Interviewer: The site on this target, a lipopolysaccharide-assembly protein from Bacteroidota, mixes greasy side chains with polar ones and exposed backbone. How does a binder cover the first kind while finding hydrogen bonds for the rest?

The target is: MMKRSTNIAIALLLLLNSCSISYKFSGASIDYNLTKTLQLGHFVNQAPLVYPPLEARFNEALKDMFTRNTRLQFVNQNGDMEIEGEIVGYELTPLAVQEDAFAAETRLTMNVRMRFRNNKIPGQDKEETISANRTFSSNVNLTDVQDQLIKELTDEIVDQIFNTTMANW

The starting design, a 73-residue minibinder, is: WRRRRRRRRRIKRILRRILKILQRIFKKIIKKMKKMAKKMKGPMRKLALKLIAKIIVAFQIIELRMQNLIDRA

Computed backbone of the complex, before any changes:
């Protein structure tokens, strides 16, 4: 059947293309001739509801993202690129109880304000507030799941900071 | 010095025990409130479920504040 041979050939081509796309994307959108340094500011936790490990975990995850995915050198002042900001929200919101199971969920929301400046390439500067949320069952103790939720929230927000500052678009 | 360290460890243990007791009490209260809400109908049940959700978040905030106290000790 000629249709089935064509489908197999298309699938093989897609598979081959997937394998060739697995290269590292370290610095694909970064002109390392112009921008060599990153001034990464410490993101202070300004959220009214304080979970003390949040600030340290976020800043560690942020630094790890740029260490792993760029060749930029970190500096304390006069960086070619600057990223700074604050954690501005850490909130628990009740969700409606599901009537059929009387299951209640709570939404944990994290908001981070970010300011990016490229001192070597004009027109790239931006300021954004990045938000992520996770839901969890109210049947579990918050203290038992909070570290995992924060890991997921920080990883998501840090990914968005990297994509909006360093991705070629 | 050694006495301060033993007192801090004892205080942390007491606070953790208090937190566990509070968590059990909160679960019992929520379970009872859900039982009462099951007997309600229509708009009254919807209102009760909303209140239960808000009370759950209030308890979660208390748990977080207690954990912060334990971590500071």
């Amino acid at each position: 059947m000629m249709k089935r041979s064509t489908n197999i050939a298309i699938a093989l081509l897609l598979l081959l293309n997937s394998c060739s796309i697995s290269y590292k994307f370290s610095g694909a959108s970064i002109d390392y001739n112009l921008t060599k340094t990153l001034q990464l500011g410490h993101f202070v936790n300004q959220a009214p509801l304080v979970y003390p490990p949040l600030e340290a975990r976020f800043n560690e995850a942020l630094k790890d993202m740029f260490t792993r995915n760029t060749r930029l050198q970190f500096v304390n002042q006069n960086g070619d690129m600057e990223i700074e900001g604050e954690i501005v929200g850490y909130e628990l919101t009740p969700l409606a109880v599901q009537e059929d199971a009387f299951a209640a969920e709570t939404r944990l929301t994290m908001n981070v304000r970010m300011r990016f400046r490229n001192n070597k390439i004009p027109g790239q500067d931006k300021e954004e507030t990045i938000s992520a949320n996770r839901t969890f069952s109210s049947n579990v103790n918050l203290t038992d799941v909070q570290d995992q939720l924060i890991k997921e929230l920080t990883d998501e927000i840090v990914d968005q900071i990297f994509n909006t500052t360093m991705a070629n678009w | 010095w050694r006495r301060r360290r033993r007192r801090r460890r004892r205080i942390k243990r007491i606070l953790r025990r208090i937190l566990k007791i509070l968590q059990r009490i909160f679960k019992k209260i929520i379970k009872k409130m859900k039982k009462m809400a099951k007997k309600m109908k229509g708009p009254m049940r919807k209102l009760a479920l909303k209140l239960i959700a808000k009370i759950i978040v209030a308890f979660q905030i208390i748990e977080l504040r207690m954990q912060n106290l334990i971590d500071r000790a």

Designer: It needs to match shape as well as chemistry, and this one approaches the site with two helices. Every structure and outcome I describe is a computed prediction, with nothing measured in an experiment. Each variant is built on the running best and compared with it.

Interviewer: Suppose K27I and A37M go in together. What happens to binding?

Designer: Predicted binding decreases. On the binder's first helix, K27 grazes target N139 and N141, and A37 grazes target F102. The variant cannot be placed reliably, so its contacts are unknown. Isoleucine may be a poor neighbour for those amides, or methionine may crowd the ring. The starting design remains the running best.

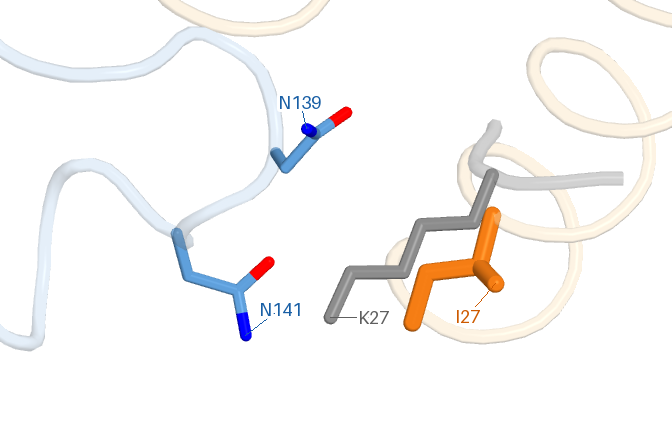
K27I beside target N139 and N141, with the old side chain gray, the new one orange and target residues blue. These views use one predicted model apiece and draw its polar contacts as dashes; the text follows the consensus of the predictions, so the two can differ.

Interviewer: Would K34R likely compromise the binder's hold?

Designer: Unlikely; the predicted hold stays about the same. Binder K34 rests against target F102 and hydrogen bonds to its backbone, whereas arginine bonds to target S138 and N139. That looks like an even trade, and the edit is not kept.

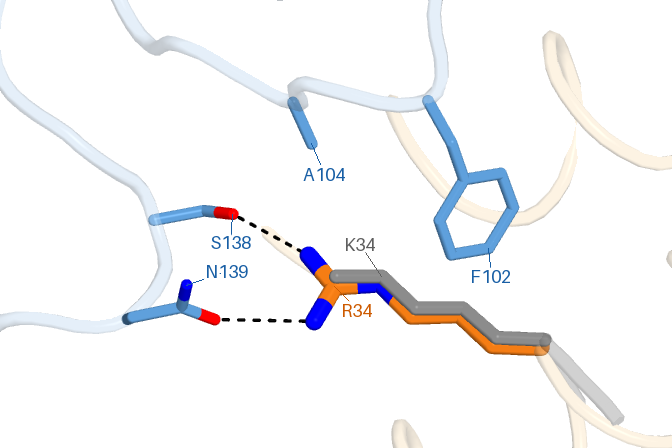
K34R with target F102, A104, S138 and N139.

Interviewer: Would you expect R45M with A53N to help the binder engage?

Designer: No, I expect them to hinder engagement. On the binder's second helix, R45 brushes target E99 and F102, while methionine finds no lasting partner. Binder A53 lightly meets target P94, L95 and V97; asparagine skims P94, L95, A96 and A104. Binder L49 also loses its packing against target V97. An amide may suit this largely nonpolar patch poorly, but either edit could be responsible, and both are dropped.

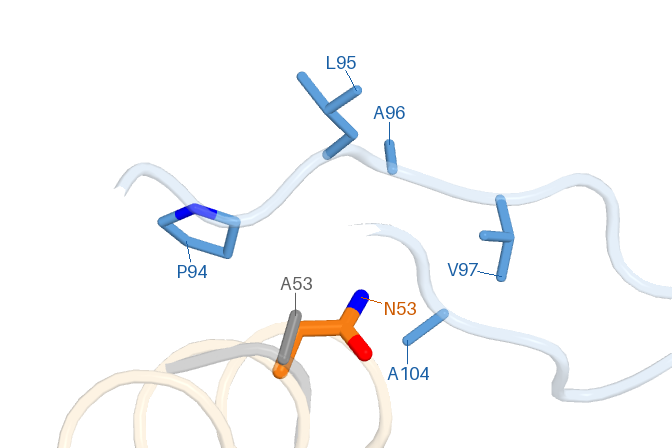
A53N with target P94, L95, A96, V97 and A104.

Interviewer: Tell me whether the variant with L49I and E63R gains or loses affinity.

Designer: It loses predicted affinity. Binder L49 lies against target V97 and F102, and binder E63 just reaches target N141, L142 and T143. With the branching changed at one position and the charge reversed at the other, no dependable binding arrangement emerges. The contacts cannot say which edit matters, and neither is kept.

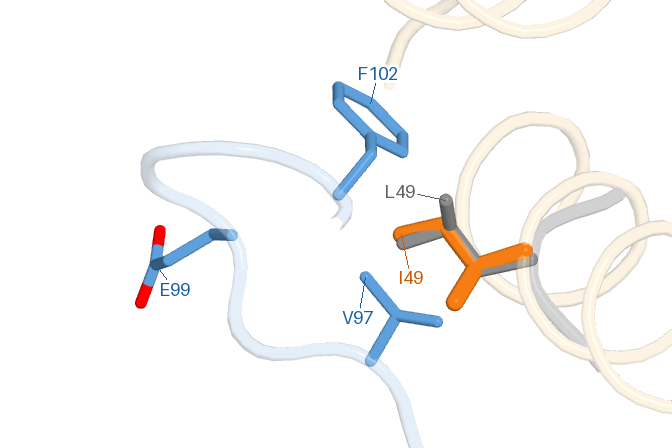
Binder L49I with target V97, E99 and F102.

Interviewer: Verdict on L64I with R65F?

Designer: Beneficial, by prediction, and the pair becomes the running best. Binder L64 sits against target L49 and Y51; isoleucine keeps the first and exchanges the second for target L142. Binder position 65 has no stable target contact before or after. Meanwhile, binder Q67 gains packing with target Y51 and a hydrogen bond to Q146, and binder K34 moves its bond from the target's F102 backbone to N139. Isoleucine may fit better between the target's leucines, though its effect is not separated from that of R65F.

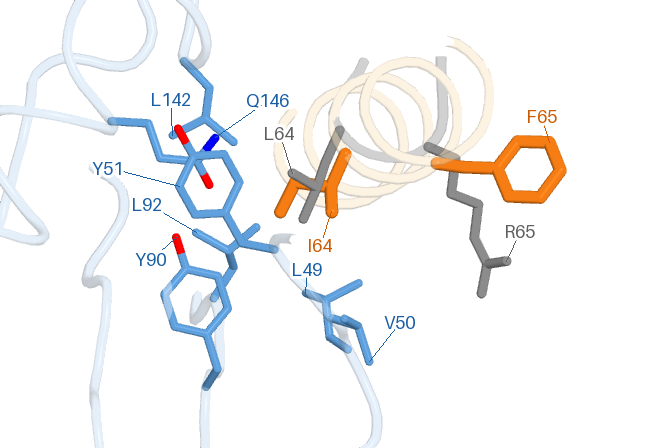
L64I and R65F with target L49, V50, Y51, L142 and Q146 among their neighbours.

Interviewer: If R45K comes in, what happens to binding?

Designer: Modelled binding stays roughly put. Binder R45 only skirts target E99 and F102, while lysine settles against E99. Both offer a positive charge near that glutamate, which may explain the similarity. Arginine stays.

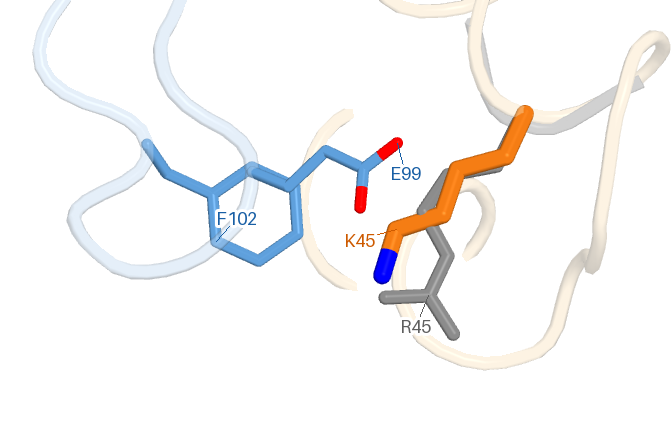
R45K with target E99 and F102.

Interviewer: Would Q60V with E63Q likely compromise the hold?

Designer: Yes, the predicted hold is far weaker. In the running best, binder Q60 hydrogen bonds to target T106 and nestles against T106, F136 and L142, while binder E63 bonds to the target's L142 backbone. The variant has no trustworthy placement. Valine lacks both glutamine's reach and its amide, a plausible cause, but removing the charge at 63 could also contribute. Both edits are discarded.

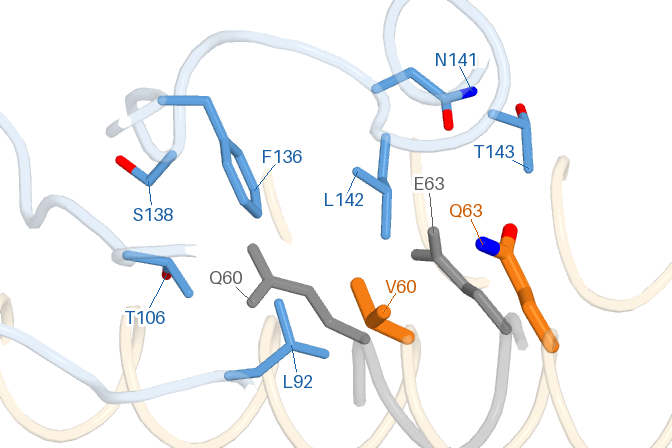
Q60V and E63Q with target residues including T106, F136, L142 and T143.

Interviewer: Would you expect K34R with I55L to help engagement?

Designer: Yes, they are predicted to help, and both join the running best. Binder R34 keeps the hydrogen bond that lysine makes to target N139 and adds packing against F102. Neither residue at binder position 55 touches the target consistently. Binder E63 trades its bond to the target's L142 backbone for contact with T143. Since K34R alone is about neutral in the starting design, the gain may depend on I55L or on the edits already adopted.

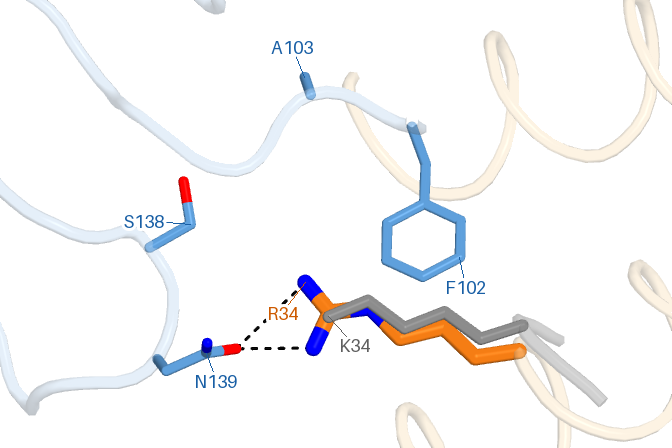
K34R with target F102, A103, S138 and N139.

Interviewer: Does the variant with R34K and I56F gain or lose affinity?

Designer: It loses a great deal of predicted affinity. Beforehand, binder R34 engages target F102 and N139, and binder I56 leans on target S138; afterwards, the binder's position is uncertain. Earlier designs dock with lysine at 34, so I suspect the phenyl ring is too bulky beside that serine, though the reversion may cost something too. Neither edit carries forward.

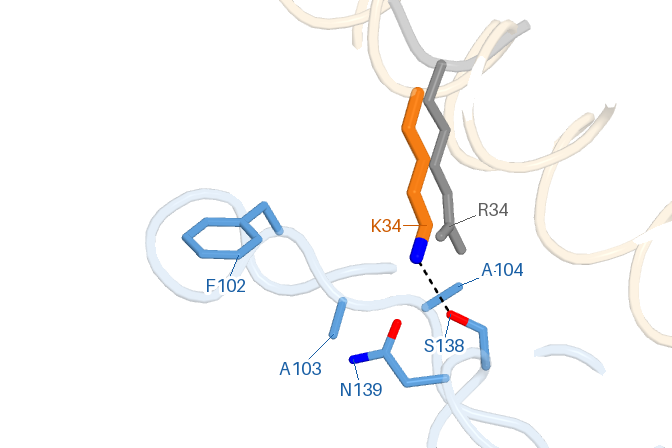
R34K with target F102, A103, A104, S138 and N139.

Interviewer: Verdict on R45N?

Designer: Detrimental in the prediction, so arginine stays. Binder R45 has no persistent target contact in this running best, and asparagine only grazes target E99. Binder E63 regains its bond to the target's L142 backbone and leaves T143. These shifts do not clearly explain the loss. Perhaps positive charge near the glutamate matters, or asparagine supports the helix less well.

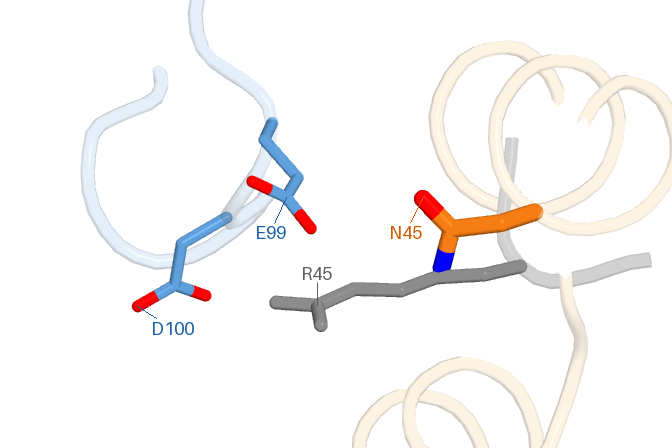
R45N with target E99 and D100.

Interviewer: What happens to binding with R45K and I56L?

Designer: Computed binding decreases, and the pair is dropped. Binder K45 comes within slight reach of target E99, and leucine at 56 meets target S138 just as isoleucine does. Binder E63 gains packing and a backbone bond with target L142, so the contacts reveal no obvious penalty. R45K is about neutral on an earlier design, which points tentatively to side-chain shape at 56.

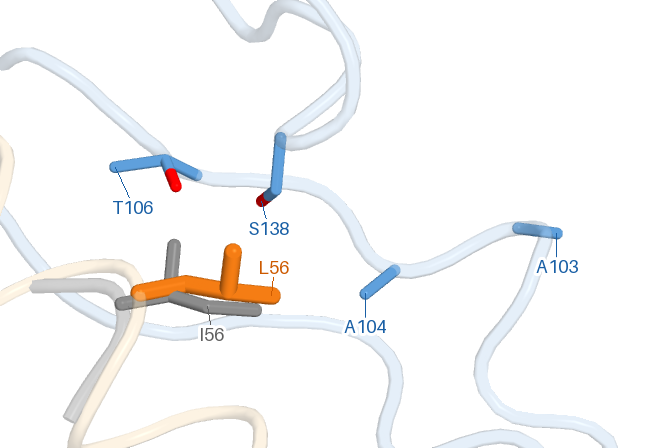
I56L with target A103, A104, T106 and S138.

Interviewer: Would I61Y likely compromise the hold?

Designer: Unlikely; the hold is predicted to tighten, making this the running best. Binder I61 contacts target L49, whereas tyrosine lies against L92, on a target strand, and hydrogen bonds to its backbone. A ring tipped with a hydroxyl probably suits a spot offering both nonpolar surface and a backbone partner. Binder E63 also gains packing and a backbone bond with target L142, and binder I64 adds target V50, although binder N68 leaves target P52.

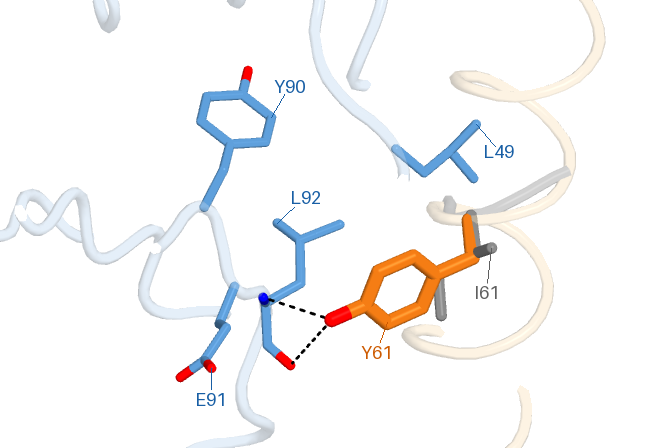
I61Y with target L49, Y90, E91 and L92.

Interviewer: Would you expect Y61R to help engagement?

Designer: No, it is expected to hinder it. Arginine lies against target L49, giving up tyrosine's packing and backbone bond at target L92. Binder I64 loses target V50, and target P52 passes from binder Q67 to N68. A long side chain that can donate hydrogen bonds is apparently not enough here, so tyrosine stays.

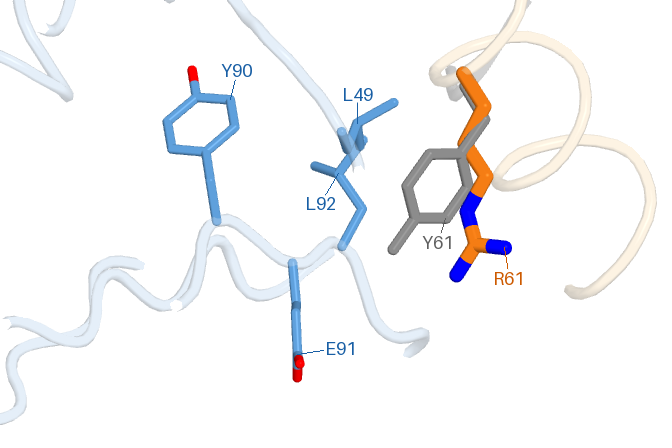
Y61R with target L49, Y90, E91 and L92.

Interviewer: Tell me whether the I30V variant gains or loses affinity.

Designer: Neither; predicted affinity is about unchanged. Binder position 30, on the first helix, makes no sustained target contact with either side chain, which may be why trimming it matters little. Binder R34 adds a bond to the target's F102 backbone without evident benefit. The running best keeps isoleucine.

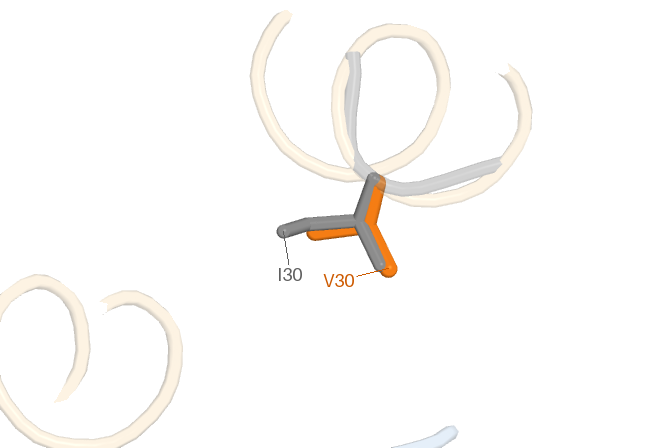
I30V, with no target residue close enough to be drawn.

Interviewer: Verdict on I64V?

Designer: Detrimental, as modelled, so it is not adopted. Binder I64 spans target L49, V50 and L142, while valine meets target L49 and Y51, as the original leucine does. Binder Y61 picks up target L49, binder E63 loses target T143, and target P52 again passes from binder Q67 to N68. Valine shares isoleucine's branching and leucine shares its size, so reaching target L142 may take both features.

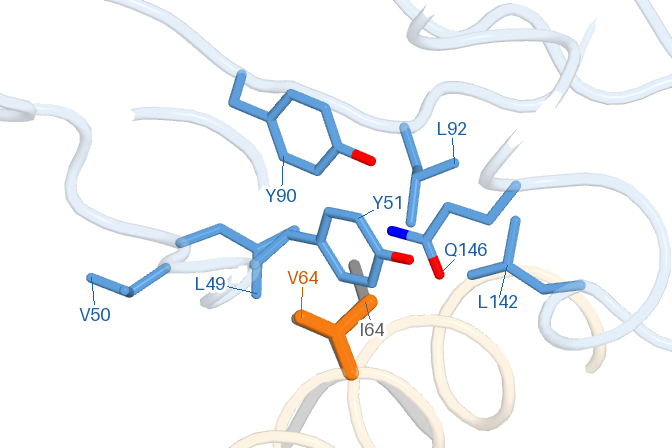
I64V with target residues including L49, V50, Y51 and L142.

Interviewer: Suppose D71E is introduced. What happens to binding?

Designer: Predicted binding stays about where it is. Near the end of the binder's second helix, aspartate and glutamate both rest against target P52. The extra carbon preserves the charge and finds no new partner, so it seems to add little. The edit is not kept.

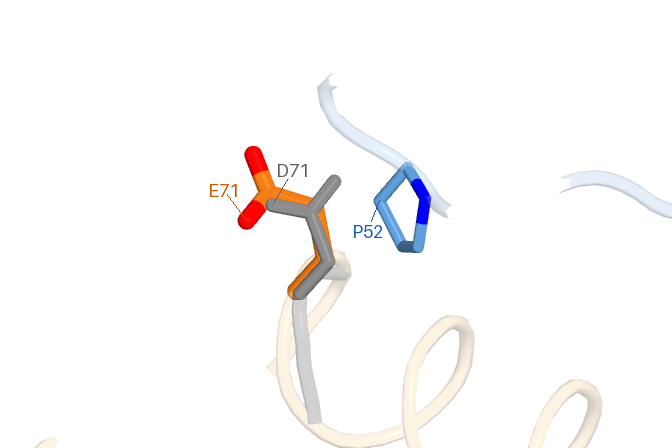
D71E with target P52.

Interviewer: Which design comes out best overall?

Designer: The one carrying K34R, I55L, I61Y, L64I and R65F. It is predicted to be far better than the start, and its interface is modelled with confidence.

Its sequence is: WRRRRRRRRRIKRILRRILKILQRIFKKIIKKMRKMAKKMKGPMRKLALKLIAKLIVAFQYIEIFMQNLIDRA

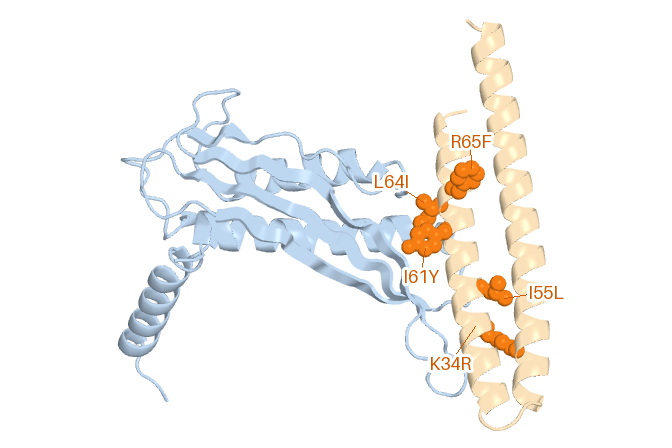
The whole final complex, with the target pale blue, the binder pale orange and side chains that differ from the start as orange spheres.

Interviewer: So what does this target want from a binder?

Designer: The predictions favor a second helix that combines fitted nonpolar contacts with hydrogen bonds. That means tyrosine at binder position 61 for target L92 and its backbone, and isoleucine at 64 for target L49, V50 and L142. They also favor keeping binder I56 against target S138, binder Q60 bonded to target T106, and binder E63 at the target's L142 backbone, though that evidence comes from paired edits. On the binder's first helix, R34 and K27 offer long hydrogen-bond donors to target N139 and N141 respectively.

Other modelled contacts are untested by edits: binder V57 covers target L92 and P94, while binder Q23, Q67 and N68 bond respectively to target T143, Q146 and the V50 backbone.

The predictions argue against arginine at binder position 61, valine at 64 and asparagine at 45, where a positive side chain seems preferable. With less certainty about the individual edit, they also discourage reshaping the isoleucine at 56 or replacing the amide at 60 with a short nonpolar group.